The target, a YciI family protein from Solirubrobacterales: MFVLSLTYIVDLEEVDRVRDDHLAWISTQYEAGRFIASGPKVPRTGGVILAKAMPRDELDEVIASDPFTREGIATYNVAQFTATTTADELAALQERV

The starting design, a 72-residue minibinder: SEELLEGLSPSEQEFVRELGESMPSLFRMMMRELFEAAASGGSEEELMEVVEKYMKRMEILLRNLIAEFLAQ

The site on the target combined strand residues T7, Y8 and T75 to N77 with loop residues I9 to D11, K41, P43, T45 and G72. Binder helix 1 ran past target N77, T75 and I9, while helix 2 stretched from target I9 to K41. All structures and binding effects described here were predicted by computation, not measured in a laboratory. Each round made swaps in the template, the best design up to that point.

## Round 1: R57N and L65F

In helix 2, R57 lay against target I9 and V10, and L65 against target T7. With both swaps, predicted binding was about the same, so the template stayed. N57 hydrogen-bonded to the backbone of target I9 but left V10, and F65 still touched T7. Helix 1 lost some contact, so gains and losses may have balanced.

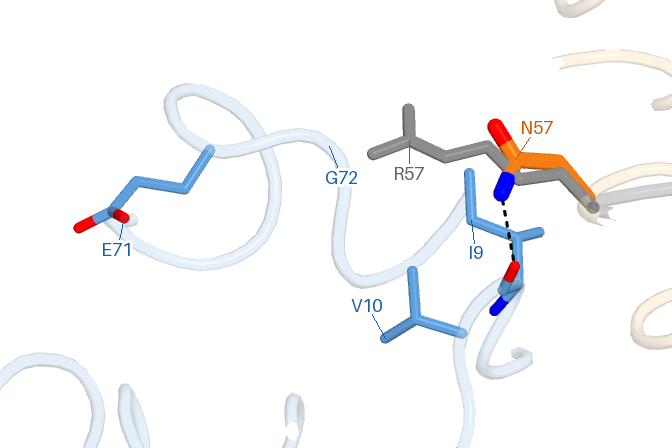
R57N near target I9 and V10, with the old side chain gray, the new one orange and target residues blue. Throughout, dashed lines are the polar contacts of just the one model drawn; a bond that most other predictions lack is treated as absent in the text.

## Round 2: S22L and A71S

S22 in helix 1 hydrogen-bonded to target T75 and N77; A71 in helix 2 grazed target P43. Predicted binding hardly moved, and neither swap was kept. L22 rested on target T75 and N77, and S71 on P43, perhaps offsetting the lost hydrogen bonds.

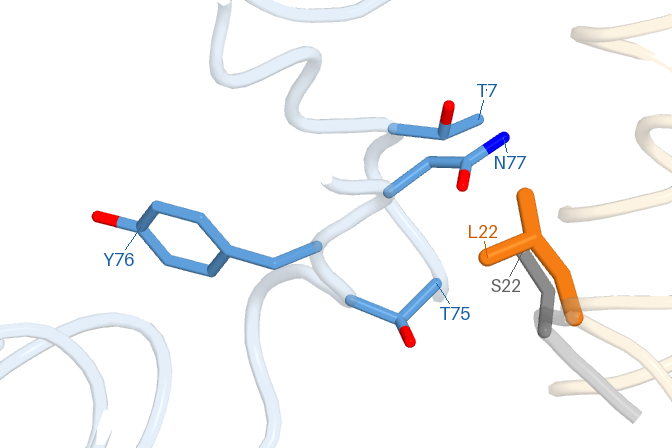
S22L beside target T75 and N77.

## Round 3: M29R and A71I

M29 in helix 1 touched target I9 and G72, while A71 skimmed target P43. The variant was predicted to bind more weakly. Neither new residue made firm contact, and binder E68 lost target T45. Arginine's charge may have suited the nonpolar patch poorly.

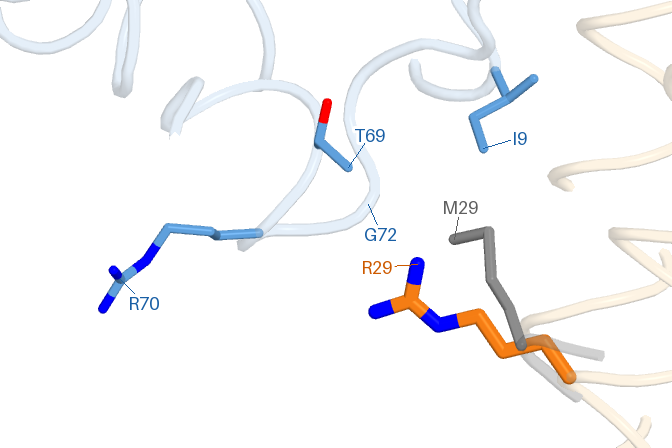
M29R near target I9, T69 and G72.

## Round 4: S22D and E68D

Binder S22 hydrogen-bonded to target T75 and N77. E68 in helix 2 formed a salt bridge with target K41 and a hydrogen bond with T45. This design was predicted to bind more tightly and became the template. Both aspartates preserved those bonds. A carboxylate may have accepted hydrogen bonds better at 22, and a shorter side chain may have been easier to hold still at 68, but neither swap was tested alone.

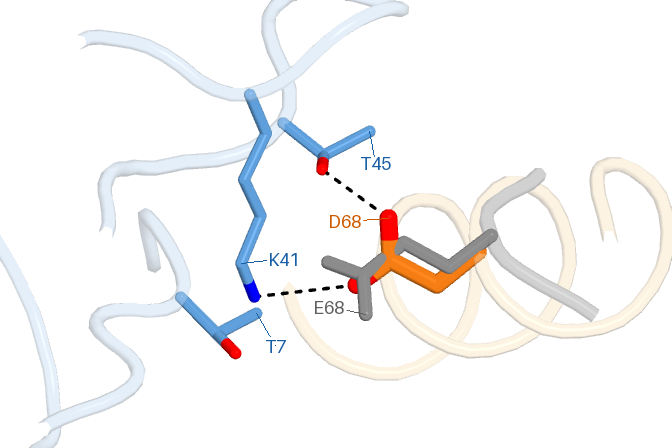
E68D beside target K41 and T45.

## Round 5: D22S and L61V

Binder D22 bonded to target T75 and N77, and L61 in helix 2 covered target T7 and I9. Predicted binding was far weaker, and the binder could not be placed reliably. Since serine had served in the starting design, suspicion fell on valine, which is shorter than leucine and less suited to helices.

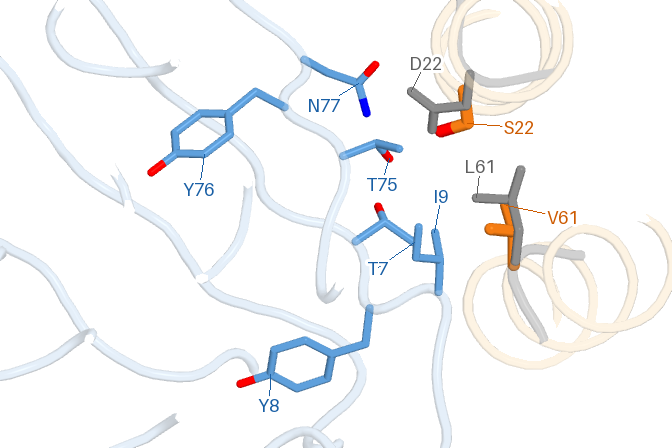
L61V and D22S with target T7, I9, T75 and N77.

## Round 6: R57Y and D68Q

Binder R57 now touched target I9 and G72, while D68 engaged target K41 and T45. The pair was predicted to bind far more weakly. No dependable binding position emerged. Neutral glutamine cannot form a salt bridge, a plausible cause, although the bulky tyrosine may have contributed.

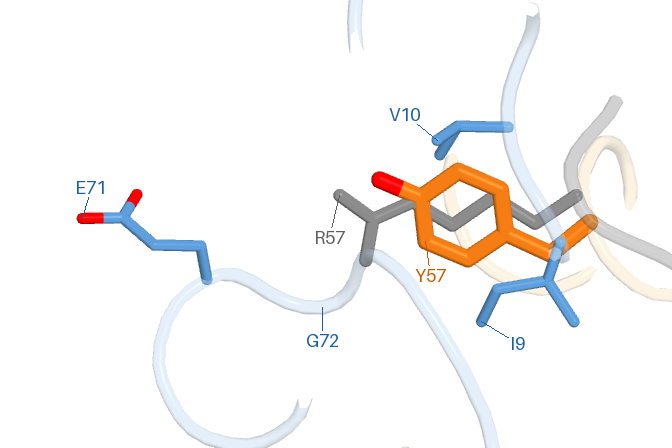
R57Y near target I9 and G72.

## Round 7: E18D and D22N

E18 in helix 1 hydrogen-bonded to target S5 and touched N77; binder D22 bonded to target T75 and N77. Weaker binding was predicted. D18 made no lasting contact, and N22 bonded only to target T75, suggesting that an amide was a poor substitute for the carboxylate.

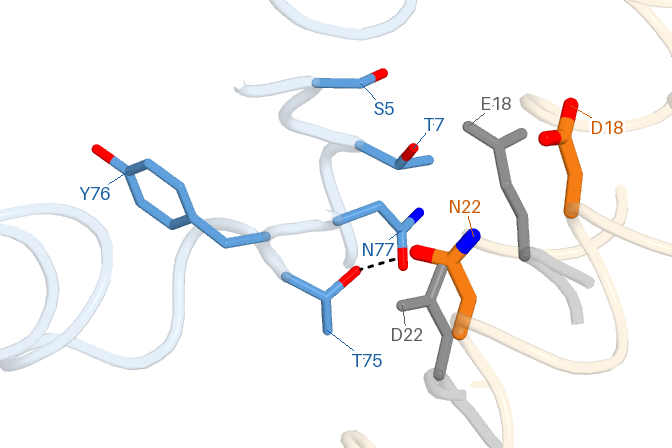
D22N and E18D with target S5, T75 and N77.

## Round 8: E18D and R57K

Binder E18 reached target S5 and N77, and R57 leaned on target I9 and G72. The result was predicted to bind more tightly, and both swaps entered the template. D18 still touched target N77, while K57 kept I9 and hydrogen-bonded to the G72 backbone. That bond may explain the gain, though the lysine's share was not isolated.

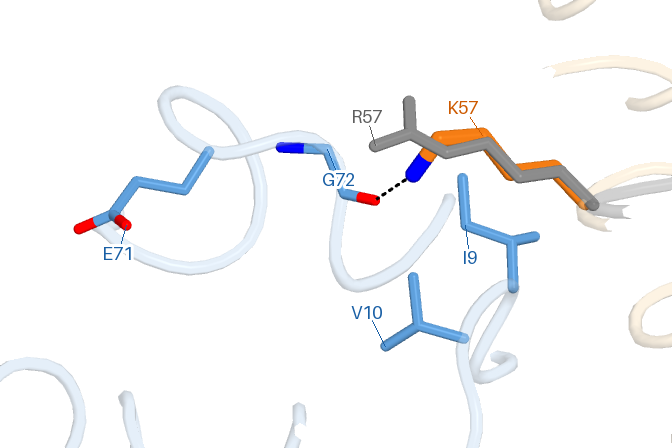
R57K beside target I9 and G72.

## Round 9: E21L and N64Q

E21 in helix 1 hydrogen-bonded to target N77. N64 in helix 2 bonded to the backbone of target Y8 and touched T45. The swaps gave far weaker predicted binding and left the complex uncertain. Leucine's side chain cannot hydrogen-bond, and glutamine may have been too long for the backbone bond.

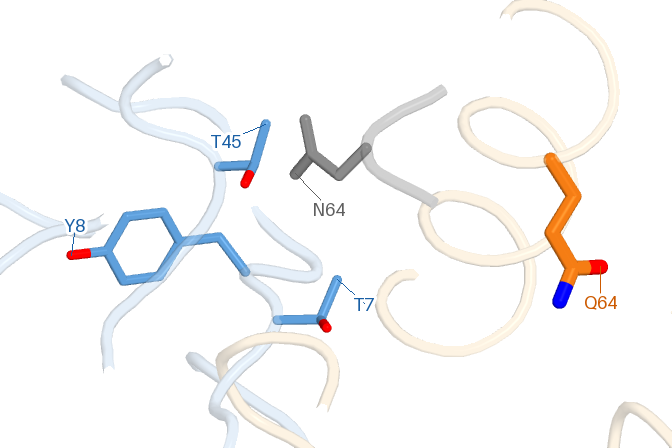
N64Q, with the variant overlaid on the template's pose, near target Y8 and T45.

## Round 10: L61V and D68E

Binder L61 sat on target T7 and I9, and D68 held target K41 and T45. This variant was predicted to bind far more weakly, with no reliable placement. Glutamate had made the same bonds in the starting design, so valine was again the likelier cause.

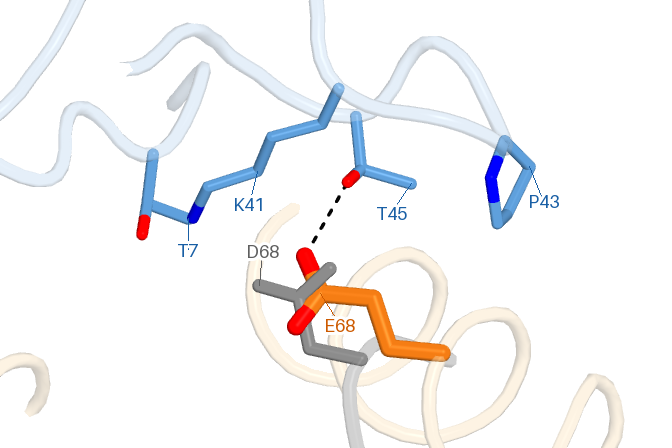
D68E near target K41 and T45.

## Round 11: K57S and I60Y

In helix 2, K57 contacted target I9 and G72, and I60 spanned target I9, V10 and D11. Predicted binding fell sharply. S57 bonded to the backbone of target I9 instead of G72, Y60 kept isoleucine's partners, and helix 1 contacts shifted. Asparagine at 57 had made similar contacts without evident harm, hinting that tyrosine's bulk was the problem.

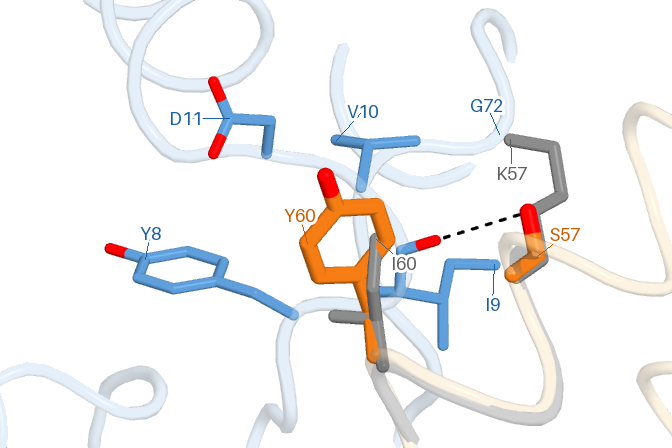
I60Y and K57S with target I9, V10, D11 and G72.

## Round 12: D22E and A71R

Binder D22 bonded to target T75 and N77, while A71 brushed target V42 and P43. Much weaker binding was predicted. R71 gained a hydrogen bond to the backbone of target V42, but E22 bonded to target T7 in place of T75 and N77. The longer acid may have overshot its partners.

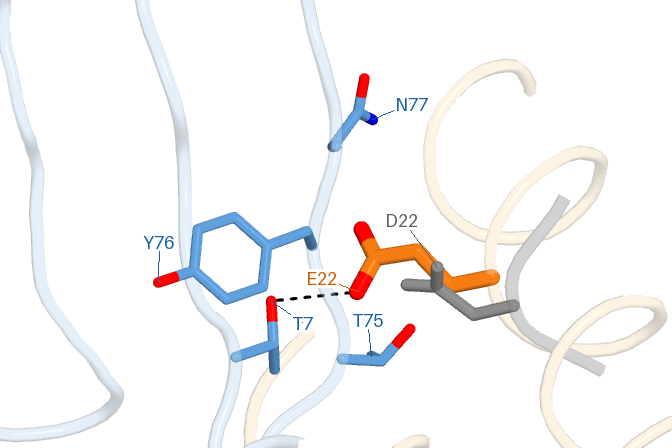
D22E beside target T7, T75 and N77.

## Round 13: E21R and L61M

Binder E21 bonded to target N77, and L61 lay across target T7 and I9. The design was predicted to bind far more weakly. R21 only grazed target N77 and V78, and M61 kept I9 but lost T7. Either loss could have mattered.

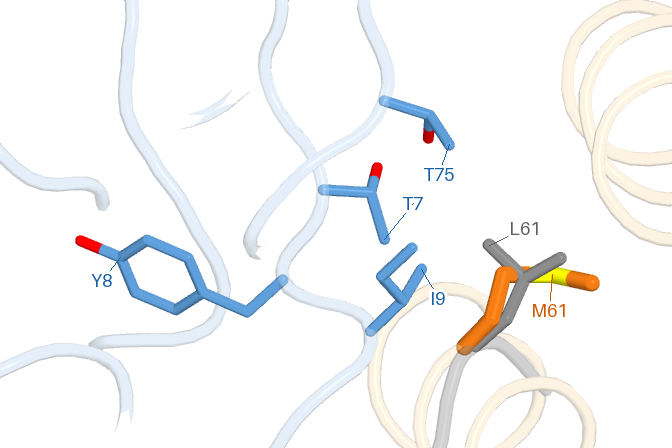
L61M near target T7 and I9.

## Round 14: L65F and D68P

Binder L65 touched target T7, and D68 paired with target K41 and T45. Predicted binding weakened greatly, with no trustworthy arrangement of the complex. Phenylalanine had been tolerated in round 1, which pointed to proline: it removes the charge and disrupts helices.

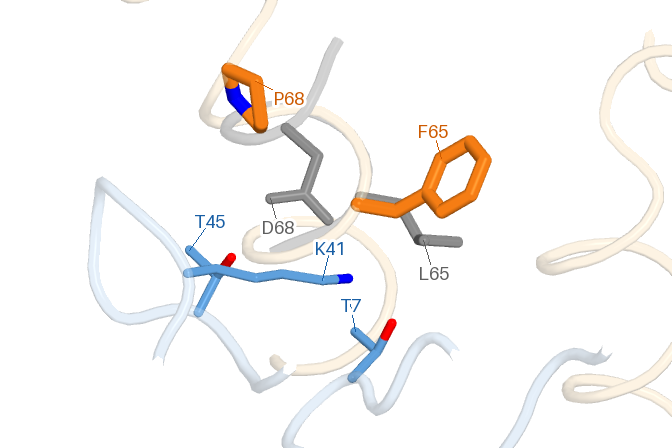
D68P and L65F with target T7, K41 and T45.

## Round 15: D22W and K56A

Binder D22 hydrogen-bonded to target T75 and N77; K56 in helix 2 scarcely reached target D11. Far weaker binding was predicted. W22 spread over target T7 and T75 to N77 without hydrogen bonds, and A56 had no stable contact. Broader packing apparently could not replace the polar bonds, though losing the lysine may also have counted.

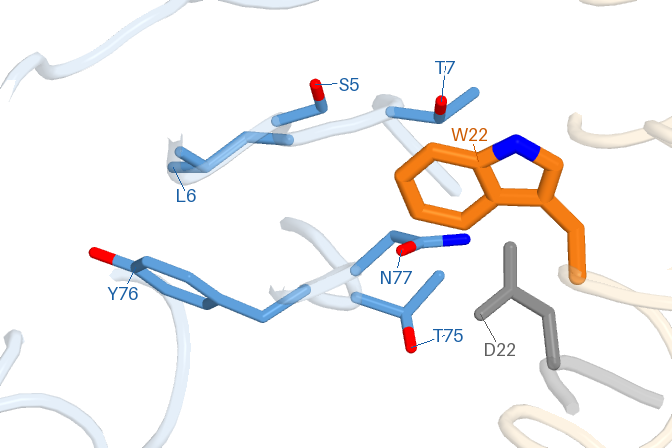
D22W beside target T7, T75, Y76 and N77.

## Round 16: L26I and A71S

L26 in helix 1 rested on target I9, and A71 lightly touched target V42 and P43. Predicted binding was essentially unchanged, so the template stood. Both new residues repeated the old contacts, which probably explains the result.

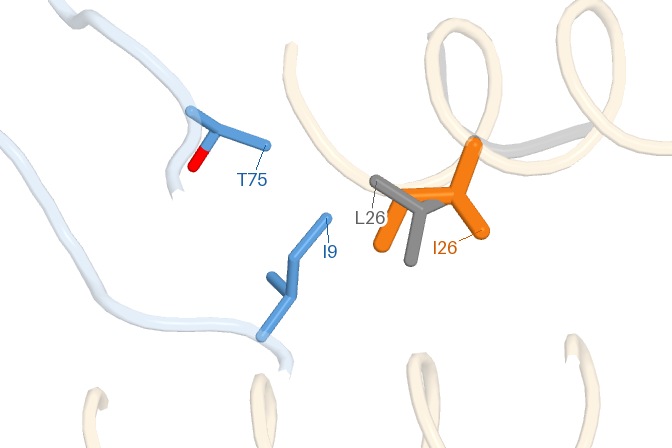
L26I near target I9 and T75.

## Round 17: S25T and A67I

S25 in helix 1 had no regular partner, and A67 in helix 2 just reached target T45. Tighter binding was predicted, making this the new template. T25 still made no steady contact, whereas I67 settled against target P43 and T45. The added nonpolar contact was the likelier source of the gain, although the swaps were not separated.

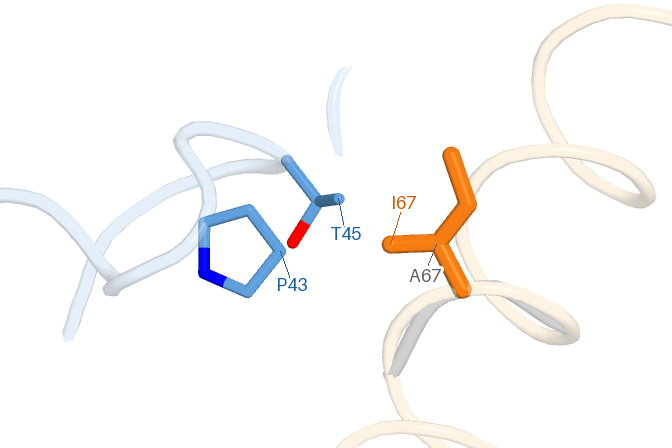
A67I beside target P43 and T45.

## Round 18: E21R and M29F

Binder E21 hydrogen-bonded to target N77, while M29 now only skimmed target I9 and G72. The variant was predicted to bind more weakly and was set aside. R21 bonded to target N77, but binder D22 lost its own bond there, and F29 found no steady partner. Arginine may have competed with the aspartate.

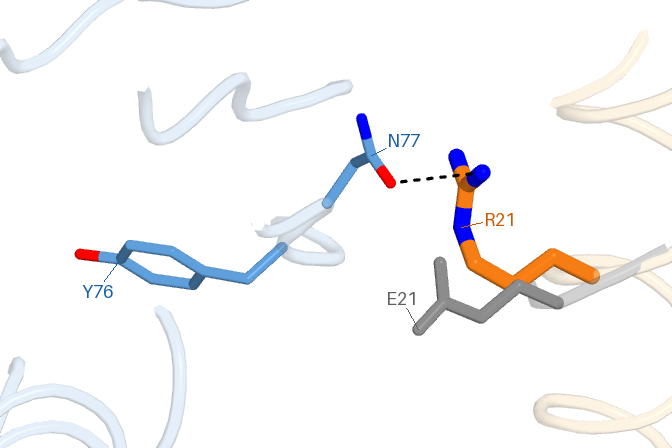
E21R near target Y76 and N77.

## The resulting design

The best design overall came from round 17: SEELLEGLSPSEQEFVRDLGEDMPTLFRMMMRELFEAAASGGSEEELMEVVEKYMKKMEILLRNLIIDFLAQ

It carried E18D, S22D, S25T, R57K, A67I and E68D, and was predicted to bind far more tightly than the start, with a confidently modelled interface.

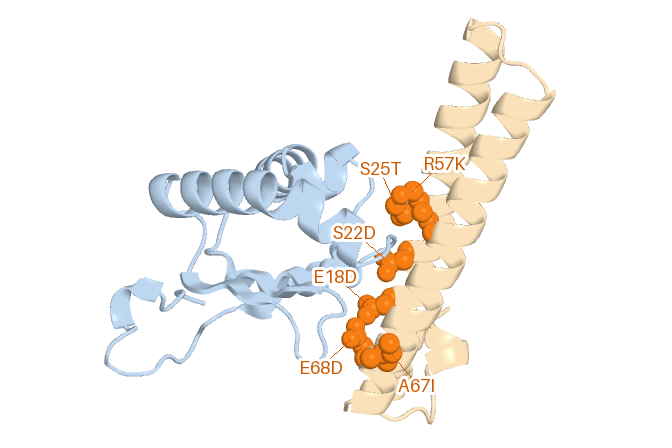
The final complex, with the target pale blue, the binder pale orange and side chains that differ from the start as orange spheres.

## What the target wants

The predictions favored a nonpolar center, with binder L26, I60, L61 and L65 covering the target surface around T7 and I9, and I67 adding contact at target P43 and T45. Around it, they favored mostly short polar side chains: aspartate at 22 for target T75 and N77, asparagine at 64 for the Y8 backbone, and aspartate at 68 for K41 and T45. Binder K57 bonded to the backbone of target G72, binder R63 formed a salt bridge with target D11, and binder D18 and E21 met target N77.

Because swaps came in pairs, the warnings remained inferences. The predictions tolerated isoleucine at binder position 26, phenylalanine at 65 and serine at 71. They went against designs that replaced D22, L61, N64 or D68, put tyrosine at 57 or 60, exchanged E21 for leucine or arginine, or placed arginine or phenylalanine at 29.